The target is a bacterial toxin of the MqsR family, from a type II toxin-antitoxin system.

Target sequence: MEKRKPHYGLDALKMLLLHESTRIVTRSGRLGAAMLGYFDDEAMVSRVIRLVPREFYKSMTTYGNSRIWQDVYRTKDGNVGIYVKLQKSLDGKGVIISFKPLDEEVV

Starting nanobody, numbered sequentially along the chain: QVKLEESGGGLVQAGGSLRLSCAASGSTSGIAAMGWFRQAPGKEREFVADIENEDGKKYYADSVKGRFTIYRDNYKNTVYLQMNSLKPEDTAVYYCNALMHGDLELYWGQGTQVTVSS

Predicted starting complex, target first:
Amino acid sequence: MEKRKPHYGLDALKMLLLHESTRIVTRSGRLGAAMLGYFDDEAMVSRVIRLVPREFYKSMTTYGNSRIWQDVYRTKDGNVGIYVKLQKSLDGKGVIISFKPLDEEVV
Amino acid sequence: QVKLEESGGGLVQAGGSLRLSCAASGSTSGIAAMGWFRQAPGKEREFVADIENEDGKKYYADSVKGRFTIYRDNYKNTVYLQMNSLKPEDTAVYYCNALMHGDLELYWGQGTQVTVSS
Repeated sequence: MEKRKPHYGLDALKMLLLHESTRIVTRSGRLGAAMLGYFDDEAMVSRVIRLVPREFYKSMTTYGNSRIWQDVYRTKDGNVGIYVKLQKSLDGKGVIISFKPLDEEVV
Repeated sequence: QVKLEESGGGLVQAGGSLRLSCAASGSTSGIAAMGWFRQAPGKEREFVADIENEDGKKYYADSVKGRFTIYRDNYKNTVYLQMNSLKPEDTAVYYCNALMHGDLELYWGQGTQVTVSS
């Protein structure tokens, strides 16, 4: 399922991601970020902190669980597009699910 | 509910300094972190600095590192932002915030104006 409104407050996600005790970064997120030159969780978080509401693309659920929403942002680092997927965990932590290159074609 | 009261804003010359204060009252036992965001005219609100309540770990936006220092007074439930080497681009309304353990929501102060003249 998809929707065109954020499921989570962006500033709240940013604050959860700042603190190691309330942050989760997935292996998939780390692998994607490394392709972009982001080699640790703090570098990834530093970029996520600079997201703005107008960069929101969509919110979506997974195939396996329609009750868990994930917010997708599209942003840039210079000329390189970045796809960022964020959520809260069940215990309320901020989660970077994806952090990976966008294709060069315009969406 | 937690209530945040900001003070210390004002007009200052470029290169000058200001100290902002944010006092928390009410249900303060649930505060996980306190910090500052700012919003300049015509711009999106942006993160400035944050301090964790329990271990005092500090976080800064790249644009303020080396110039701004966040710290707290444990006895007063008060967080301070020392702003040195101020630039005209630091002109903004500065908002205190608190992240709460329970619901993991942000609570906001009313904002205080900082104006840096050239």

All structures and binding outcomes here come from computer prediction, and none has been measured experimentally.

Problem: What happens when the starting binder receives E52G and N53S in CDR2?

Solution: Predicted binding is stronger, and this variant becomes the current lead. E52 hydrogen-bonds to and rests against target H19, which glycine only grazes. Position 53 makes no lasting contact either way. The contacts do not explain the gain, and neither swap can be credited alone.

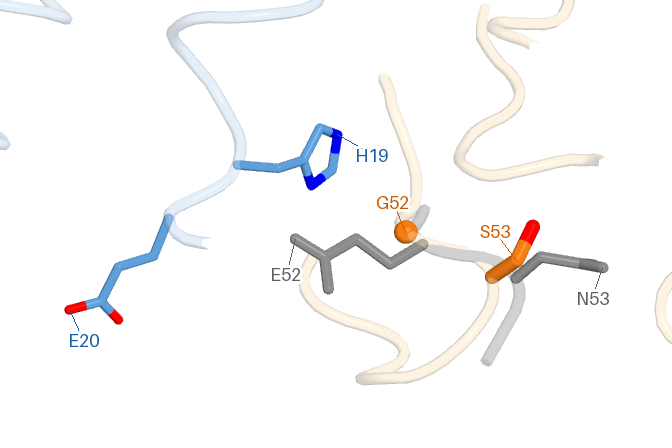
E52G and N53S near target H19 and E20, with old side chains gray, new ones orange and target residues blue. Here and below, any dashes link polar atoms that lie close in one sampled model; the text counts only contacts that most of the models share.

Problem: How does the current lead respond to L99V, L104A and E105K in CDR3?

Solution: Predicted affinity decreases sharply. In the lead, L99 lies against target M15 and L16, L104 against target L16 and G92, and E105 brushes target K88. The variant has no reliable placement. Shortening both leucines may uncover a hydrophobic patch, and the new lysine may repel target K88.

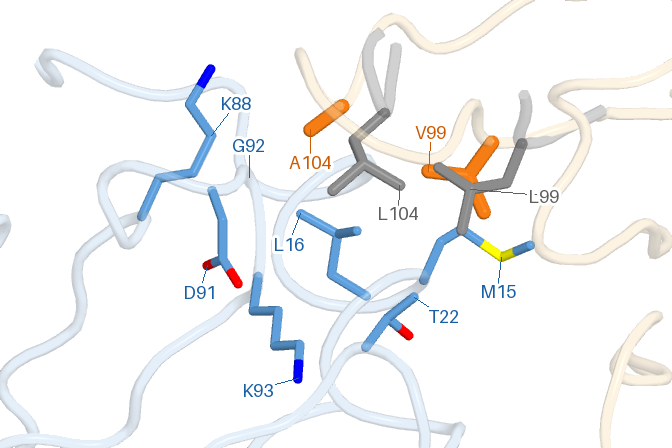
L104A and L99V near target M15, L16, K88 and G92.

Problem: What comes of combining G52T and Y59L in CDR2 with L99V and L104H in CDR3?

Solution: The combination is predicted to destabilize the complex greatly, leaving its arrangement uncertain. The lead's Y59 covers target L18 and H19 and hydrogen-bonds to the backbone of target L18. Leucine lacks both the ring and the hydroxyl, but the three other swaps may share the blame.

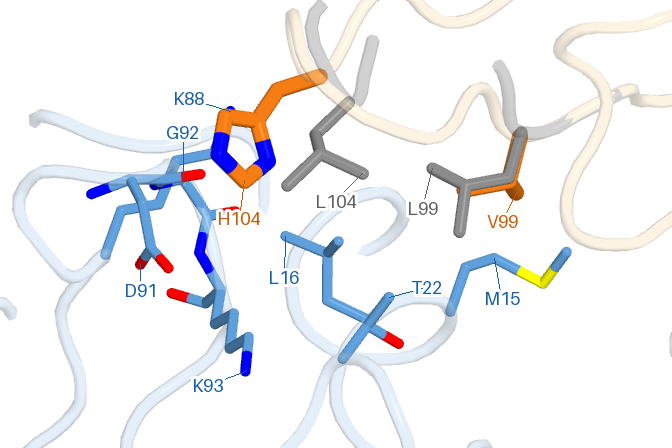
L104H and L99V, overlaid on the lead's pose, near target M15, L16 and G92.

Problem: What do A33L in CDR1 and L104Q in CDR3 do together?

Solution: Predicted binding is much weaker. The lead's small A33 touches target H19, while L104 meets target L16 and G92. The variant adds bulk at one site and polarity at the other, but no dependable structure emerges to show which matters.

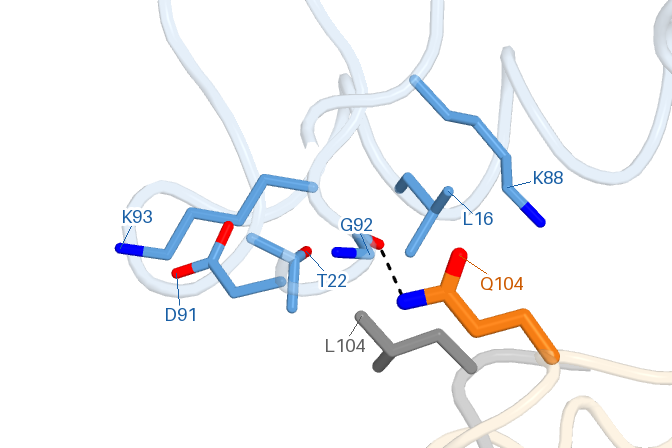
L104Q near target L16, K88 and G92.

Problem: What if A33L and L104Q are joined by D50E and K58T in CDR2?

Solution: Predicted affinity increases, and all four swaps enter the current lead. L33 reaches target M15 as well as H19, a suitable job for a longer hydrophobic side chain. Q104 leaves target L16, stays against G92, and now touches and hydrogen-bonds to K88. E50 keeps contact with target M15 but gives up the aspartate's contact with L18 and hydrogen bond to H19. Position 58 stays off the interface.

Elsewhere, binder D55 and D62 gain hydrogen bonds to target H19 and S46, respectively, and binder E44 meets target V52. Binder K57 loses a salt bridge to target E42, and binder Y59 loses its backbone hydrogen bond. Since A33L and L104Q fare poorly as a pair, they appear to need D50E, K58T or both.

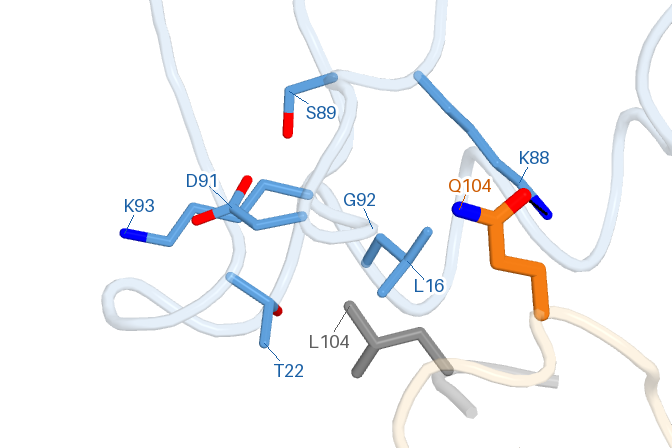
L104Q near target L16, K88, S89 and G92.

Problem: How does L33G alone affect the current lead?

Solution: This single swap is predicted to destabilize the complex severely, and the binder has no well-defined position. Glycine removes the side chain lying against target M15 and H19, so that packing probably matters in this lead.

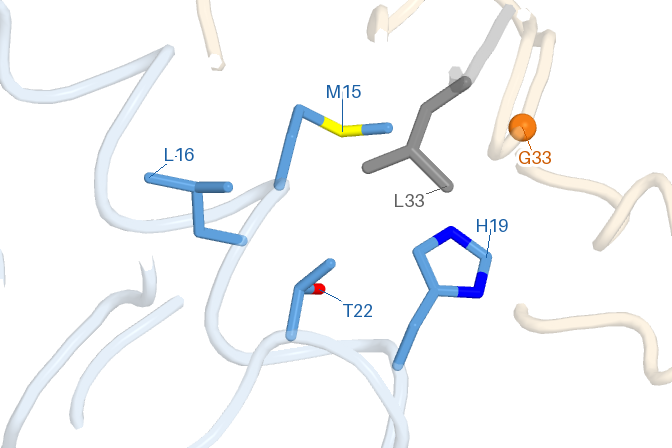
L33G near target M15, L16 and H19.

Problem: What follows from L33P, Y59S, L99I and L106G?

Solution: Predicted binding is far weaker, with no trustworthy arrangement. All four original residues touch the target: L33 at M15 and H19, Y59 at L18 and H19, L99 at M15 and L16, and L106 at D11 and A12. Shrinking or reshaping them together probably strips away too much packing.

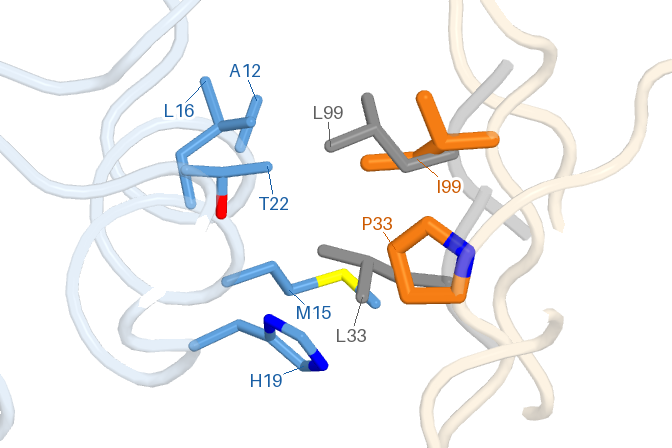
L99I and L33P, overlaid on the lead's pose, near target A12, M15, L16 and H19.

Problem: What is the effect of L33S by itself?

Solution: Predicted affinity decreases steeply, and the placement is unresolved. Serine is short and polar, so, like glycine, it presumably cannot replace leucine against target M15 and H19.

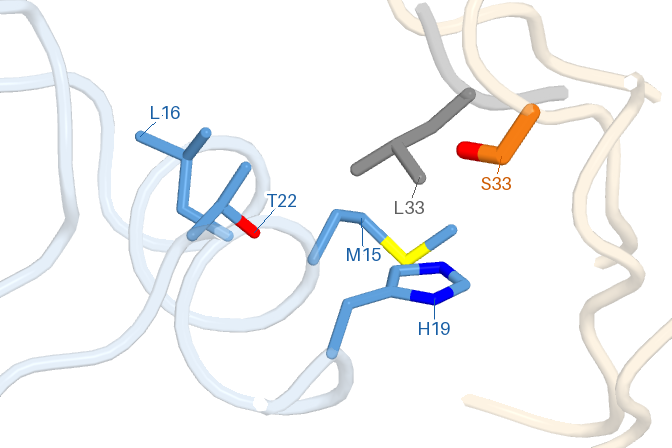
L33S near target M15, L16 and H19.

Problem: How does a variant with L33I, D55T, Y59H and L106N fare?

Solution: Its predicted binding is much weaker, and its contacts cannot be read reliably. Isoleucine stays hydrophobic but branches closer to the backbone than leucine. The other swaps alter D55 and Y59, both partners of target H19, and put a polar group where L106 meets target D11 and A12. Any could contribute.

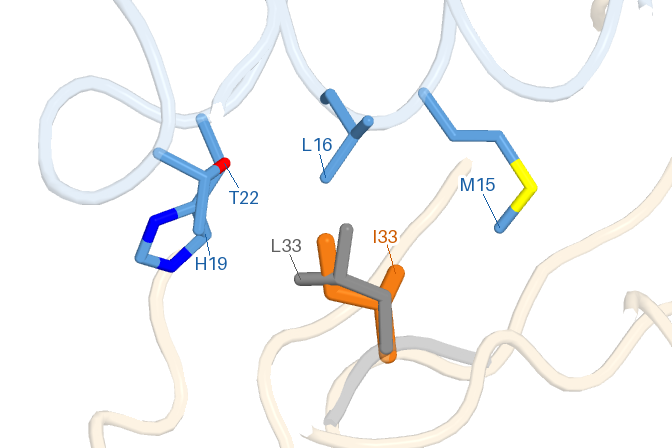
L33I, overlaid on the lead's pose, near target M15, L16 and H19.

Problem: What happens with L33P, D55S and L106Y?

Solution: These swaps are predicted to destabilize the complex strongly, and no convincing structure results. Proline constrains the backbone where L33 meets target M15 and H19. Serine may be too short to keep D55's hydrogen bond to target H19, and tyrosine may crowd target D11 and A12.

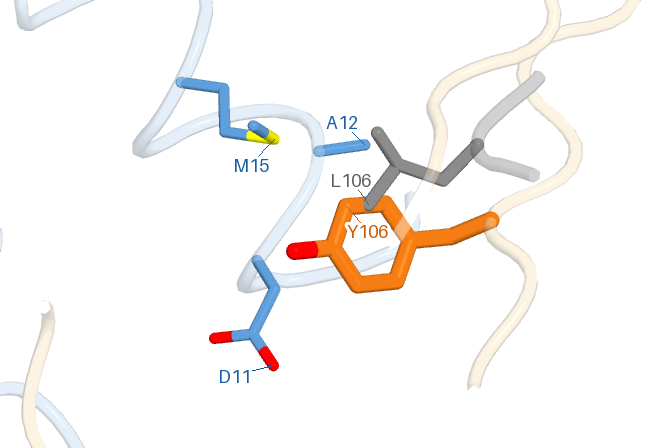
L106Y near target D11, A12 and M15.

Problem: What do M34Q in CDR1, Y59L in CDR2 and N97M in CDR3 bring?

Solution: Predicted affinity decreases greatly, with the binder's position left in doubt. In the lead, N97 rests on target M15, M34 only skims it, and Y59 covers target L18 and H19. Residue 34 usually points into a nanobody's core, so a polar glutamine might also disturb the fold.

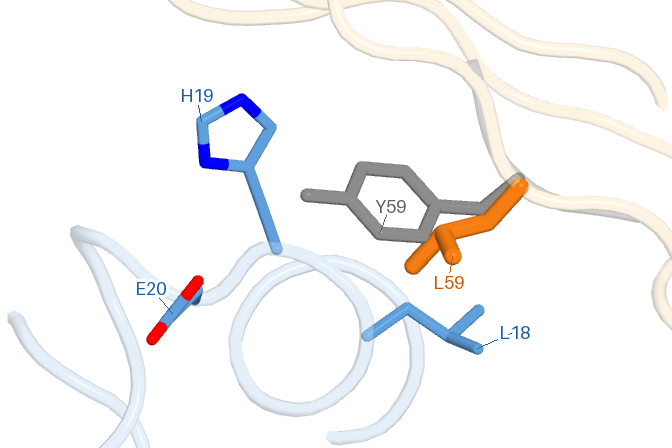
Y59L, overlaid on the lead's pose, near target L18, H19 and E20.

Problem: What does G102S in CDR3 do on its own?

Solution: Predicted binding is stronger, so the current lead now carries S102. Neither glycine nor serine holds a contact with the target, and binder L99 even loses touch with target M15. Serine may restrain the flexible loop, but the contacts offer no explanation.

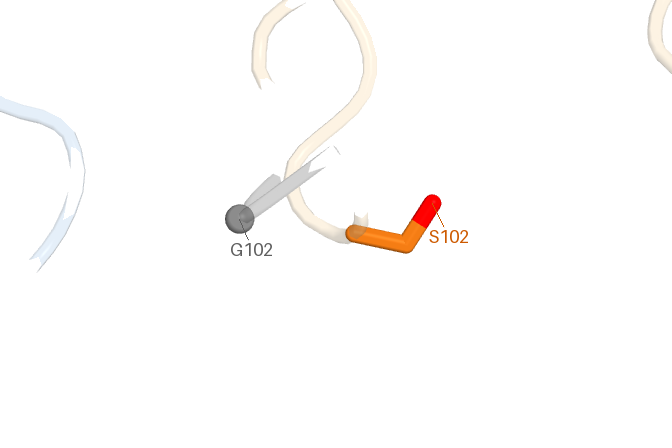
G102S, with no target residue close enough to draw.

Problem: How do G52R and Y59S in CDR2 change things?

Solution: The pair is predicted to destabilize the complex considerably. Where glycine scarcely reaches target H19, R52 lies against it and hydrogen-bonds to target S21. Binder E50 also gains packing and a hydrogen bond with target H19. However, S59 keeps only target L18, and binder D55 loses its bond to target H19. The new contacts seem not to replace what tyrosine and aspartate provide.

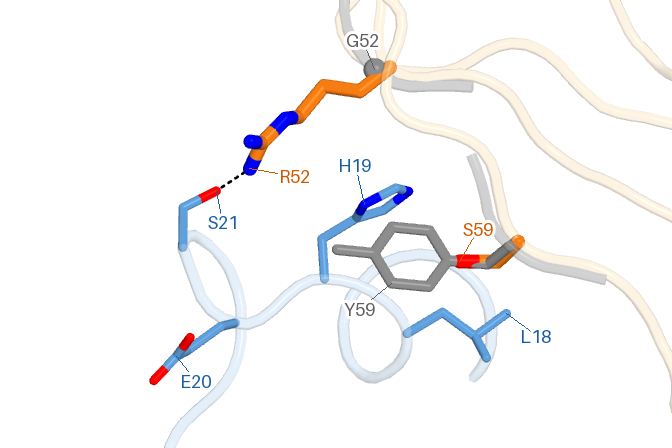
Y59S and G52R near target L18, H19, E20 and S21.

Problem: What results from L33N, M34D, L99V and L106V?

Solution: Predicted binding is far weaker, without a credible placement. The lead's three leucines together cover target D11, A12, M15, L16 and H19. Polar asparagine and shorter valines probably cover this largely hydrophobic stretch less well, while aspartate at binder position 34 may bury a charge.

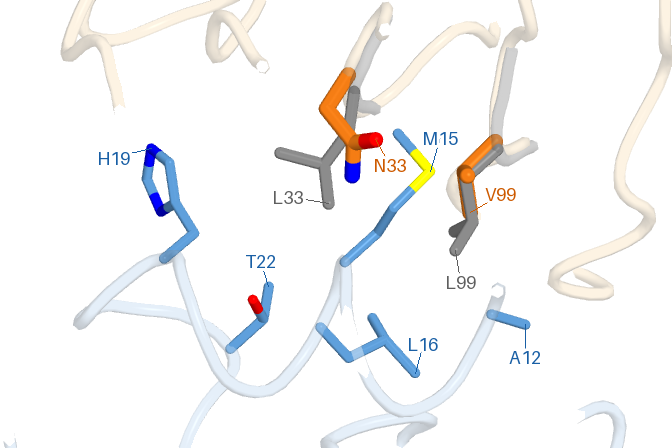
L33N and L99V, overlaid on the lead's pose, near target A12, M15, L16 and H19.

Problem: How does the current lead take E50D, D55S and Q104A?

Solution: Predicted affinity decreases by a wide margin. D50 keeps target M15 and trades L18 for packing and a hydrogen bond with H19, while S55 loses its bond to that histidine. Q104 sits against target K88 and G92, whereas A104 moves to target Y8 and forms a backbone hydrogen bond with G9. Binder D103 takes over the backbone bond to target K88, and binder E44 and N97 lose target P53 and M15, respectively. The interface appears to shift to a less favorable fit.

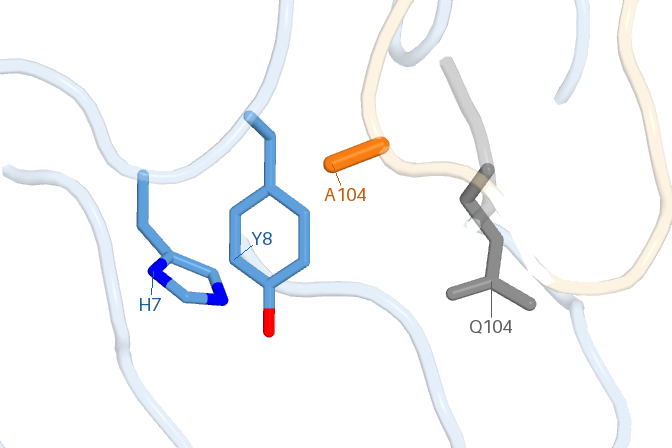
Q104A, with the earlier binder overlaid on the new pose, near target H7 and Y8.

Problem: What difference does H101K in CDR3 make?

Solution: Predicted binding is essentially unchanged, and the current lead stays as it is. Neither side chain settles against the target, which probably explains why the added positive charge matters so little.

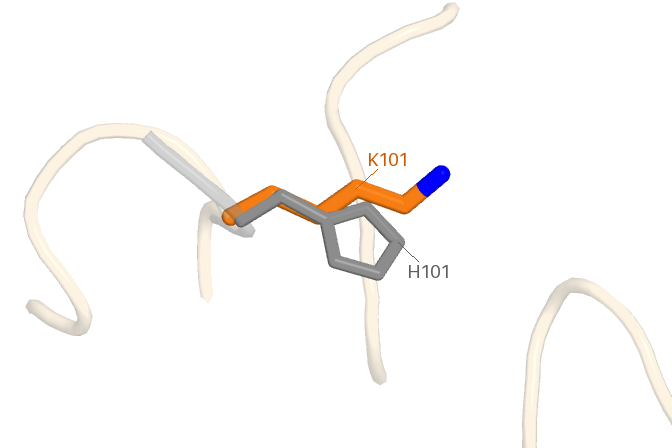
H101K, with no target residue close enough to draw.

Problem: What if H101K comes with G30D and A32L in CDR1?

Solution: The trio is predicted to stabilize the complex and is carried forward. Unlike alanine, L32 lightly touches target L16 and T22, perhaps extending the hydrophobic cover. Positions 30 and 101 remain out of steady contact, and binder E44 loses target P53. Since H101K alone is neutral, the CDR1 swaps are the likelier source, though their effects cannot be separated.

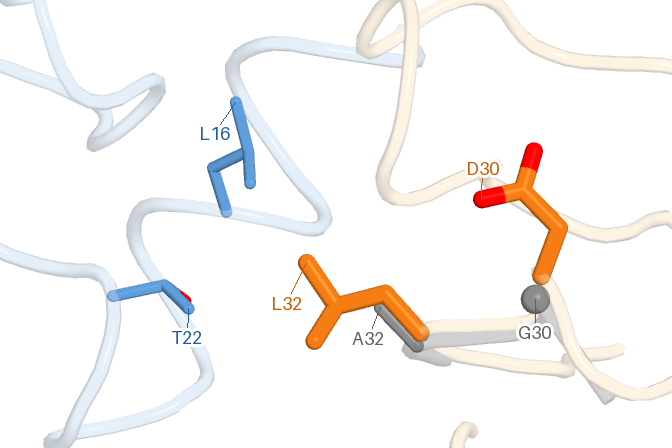
A32L and G30D near target L16 and T22.

This last variant is the best overall, with a confidently modelled interface and far stronger predicted binding than the start. It carries G30D, A32L, A33L, D50E, E52G, N53S, K58T, H101K, G102S and L104Q.

Final sequence: QVKLEESGGGLVQAGGSLRLSCAASGSTSDILLMGWFRQAPGKEREFVAEIGSEDGKTYYADSVKGRFTIYRDNYKNTVYLQMNSLKPEDTAVYYCNALMKSDQELYWGQGTQVTVSS

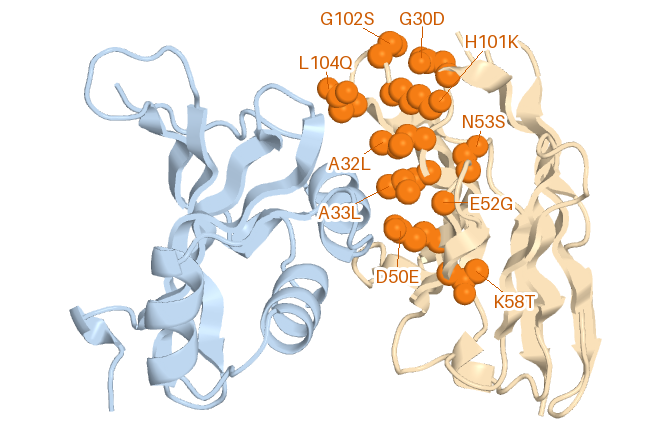
The whole final complex, with the target pale blue, the binder pale orange and side chains that differ from the start shown as orange spheres.

The predictions favor a binder that covers the target's helical stretch from D11 to L18, and the adjoining H19, with sizeable hydrophobic side chains. Binder L33 lies on target M15, L16 and H19, and has the clearest support from single swaps. Binder L99 covers target A12 and L16, and binder L106 covers target D11, A12 and M15. The binder's aromatic F37, F47, Y59 and W108 add packing, with E50 and N97 also meeting target M15.

Polar partners complete the modelled interface. Binder D55 hydrogen-bonds to target H19, and binder Y59 to the backbone of target E20. Binder Q104 rests on target K88 and G92, bonding to K88 through the backbone. Binder R45 and E44 form salt bridges with target D11 and R54, respectively.

The predictions also favor serine over glycine at binder position 102, and argue against glycine or serine at 33 in this setting. Replacing Y59, D55, L99 or L106 is best approached cautiously, although the evidence comes only from combined swaps. Extra contacts alone are a poor guide, and swaps that are unfavorable in one combination can be favorable in another.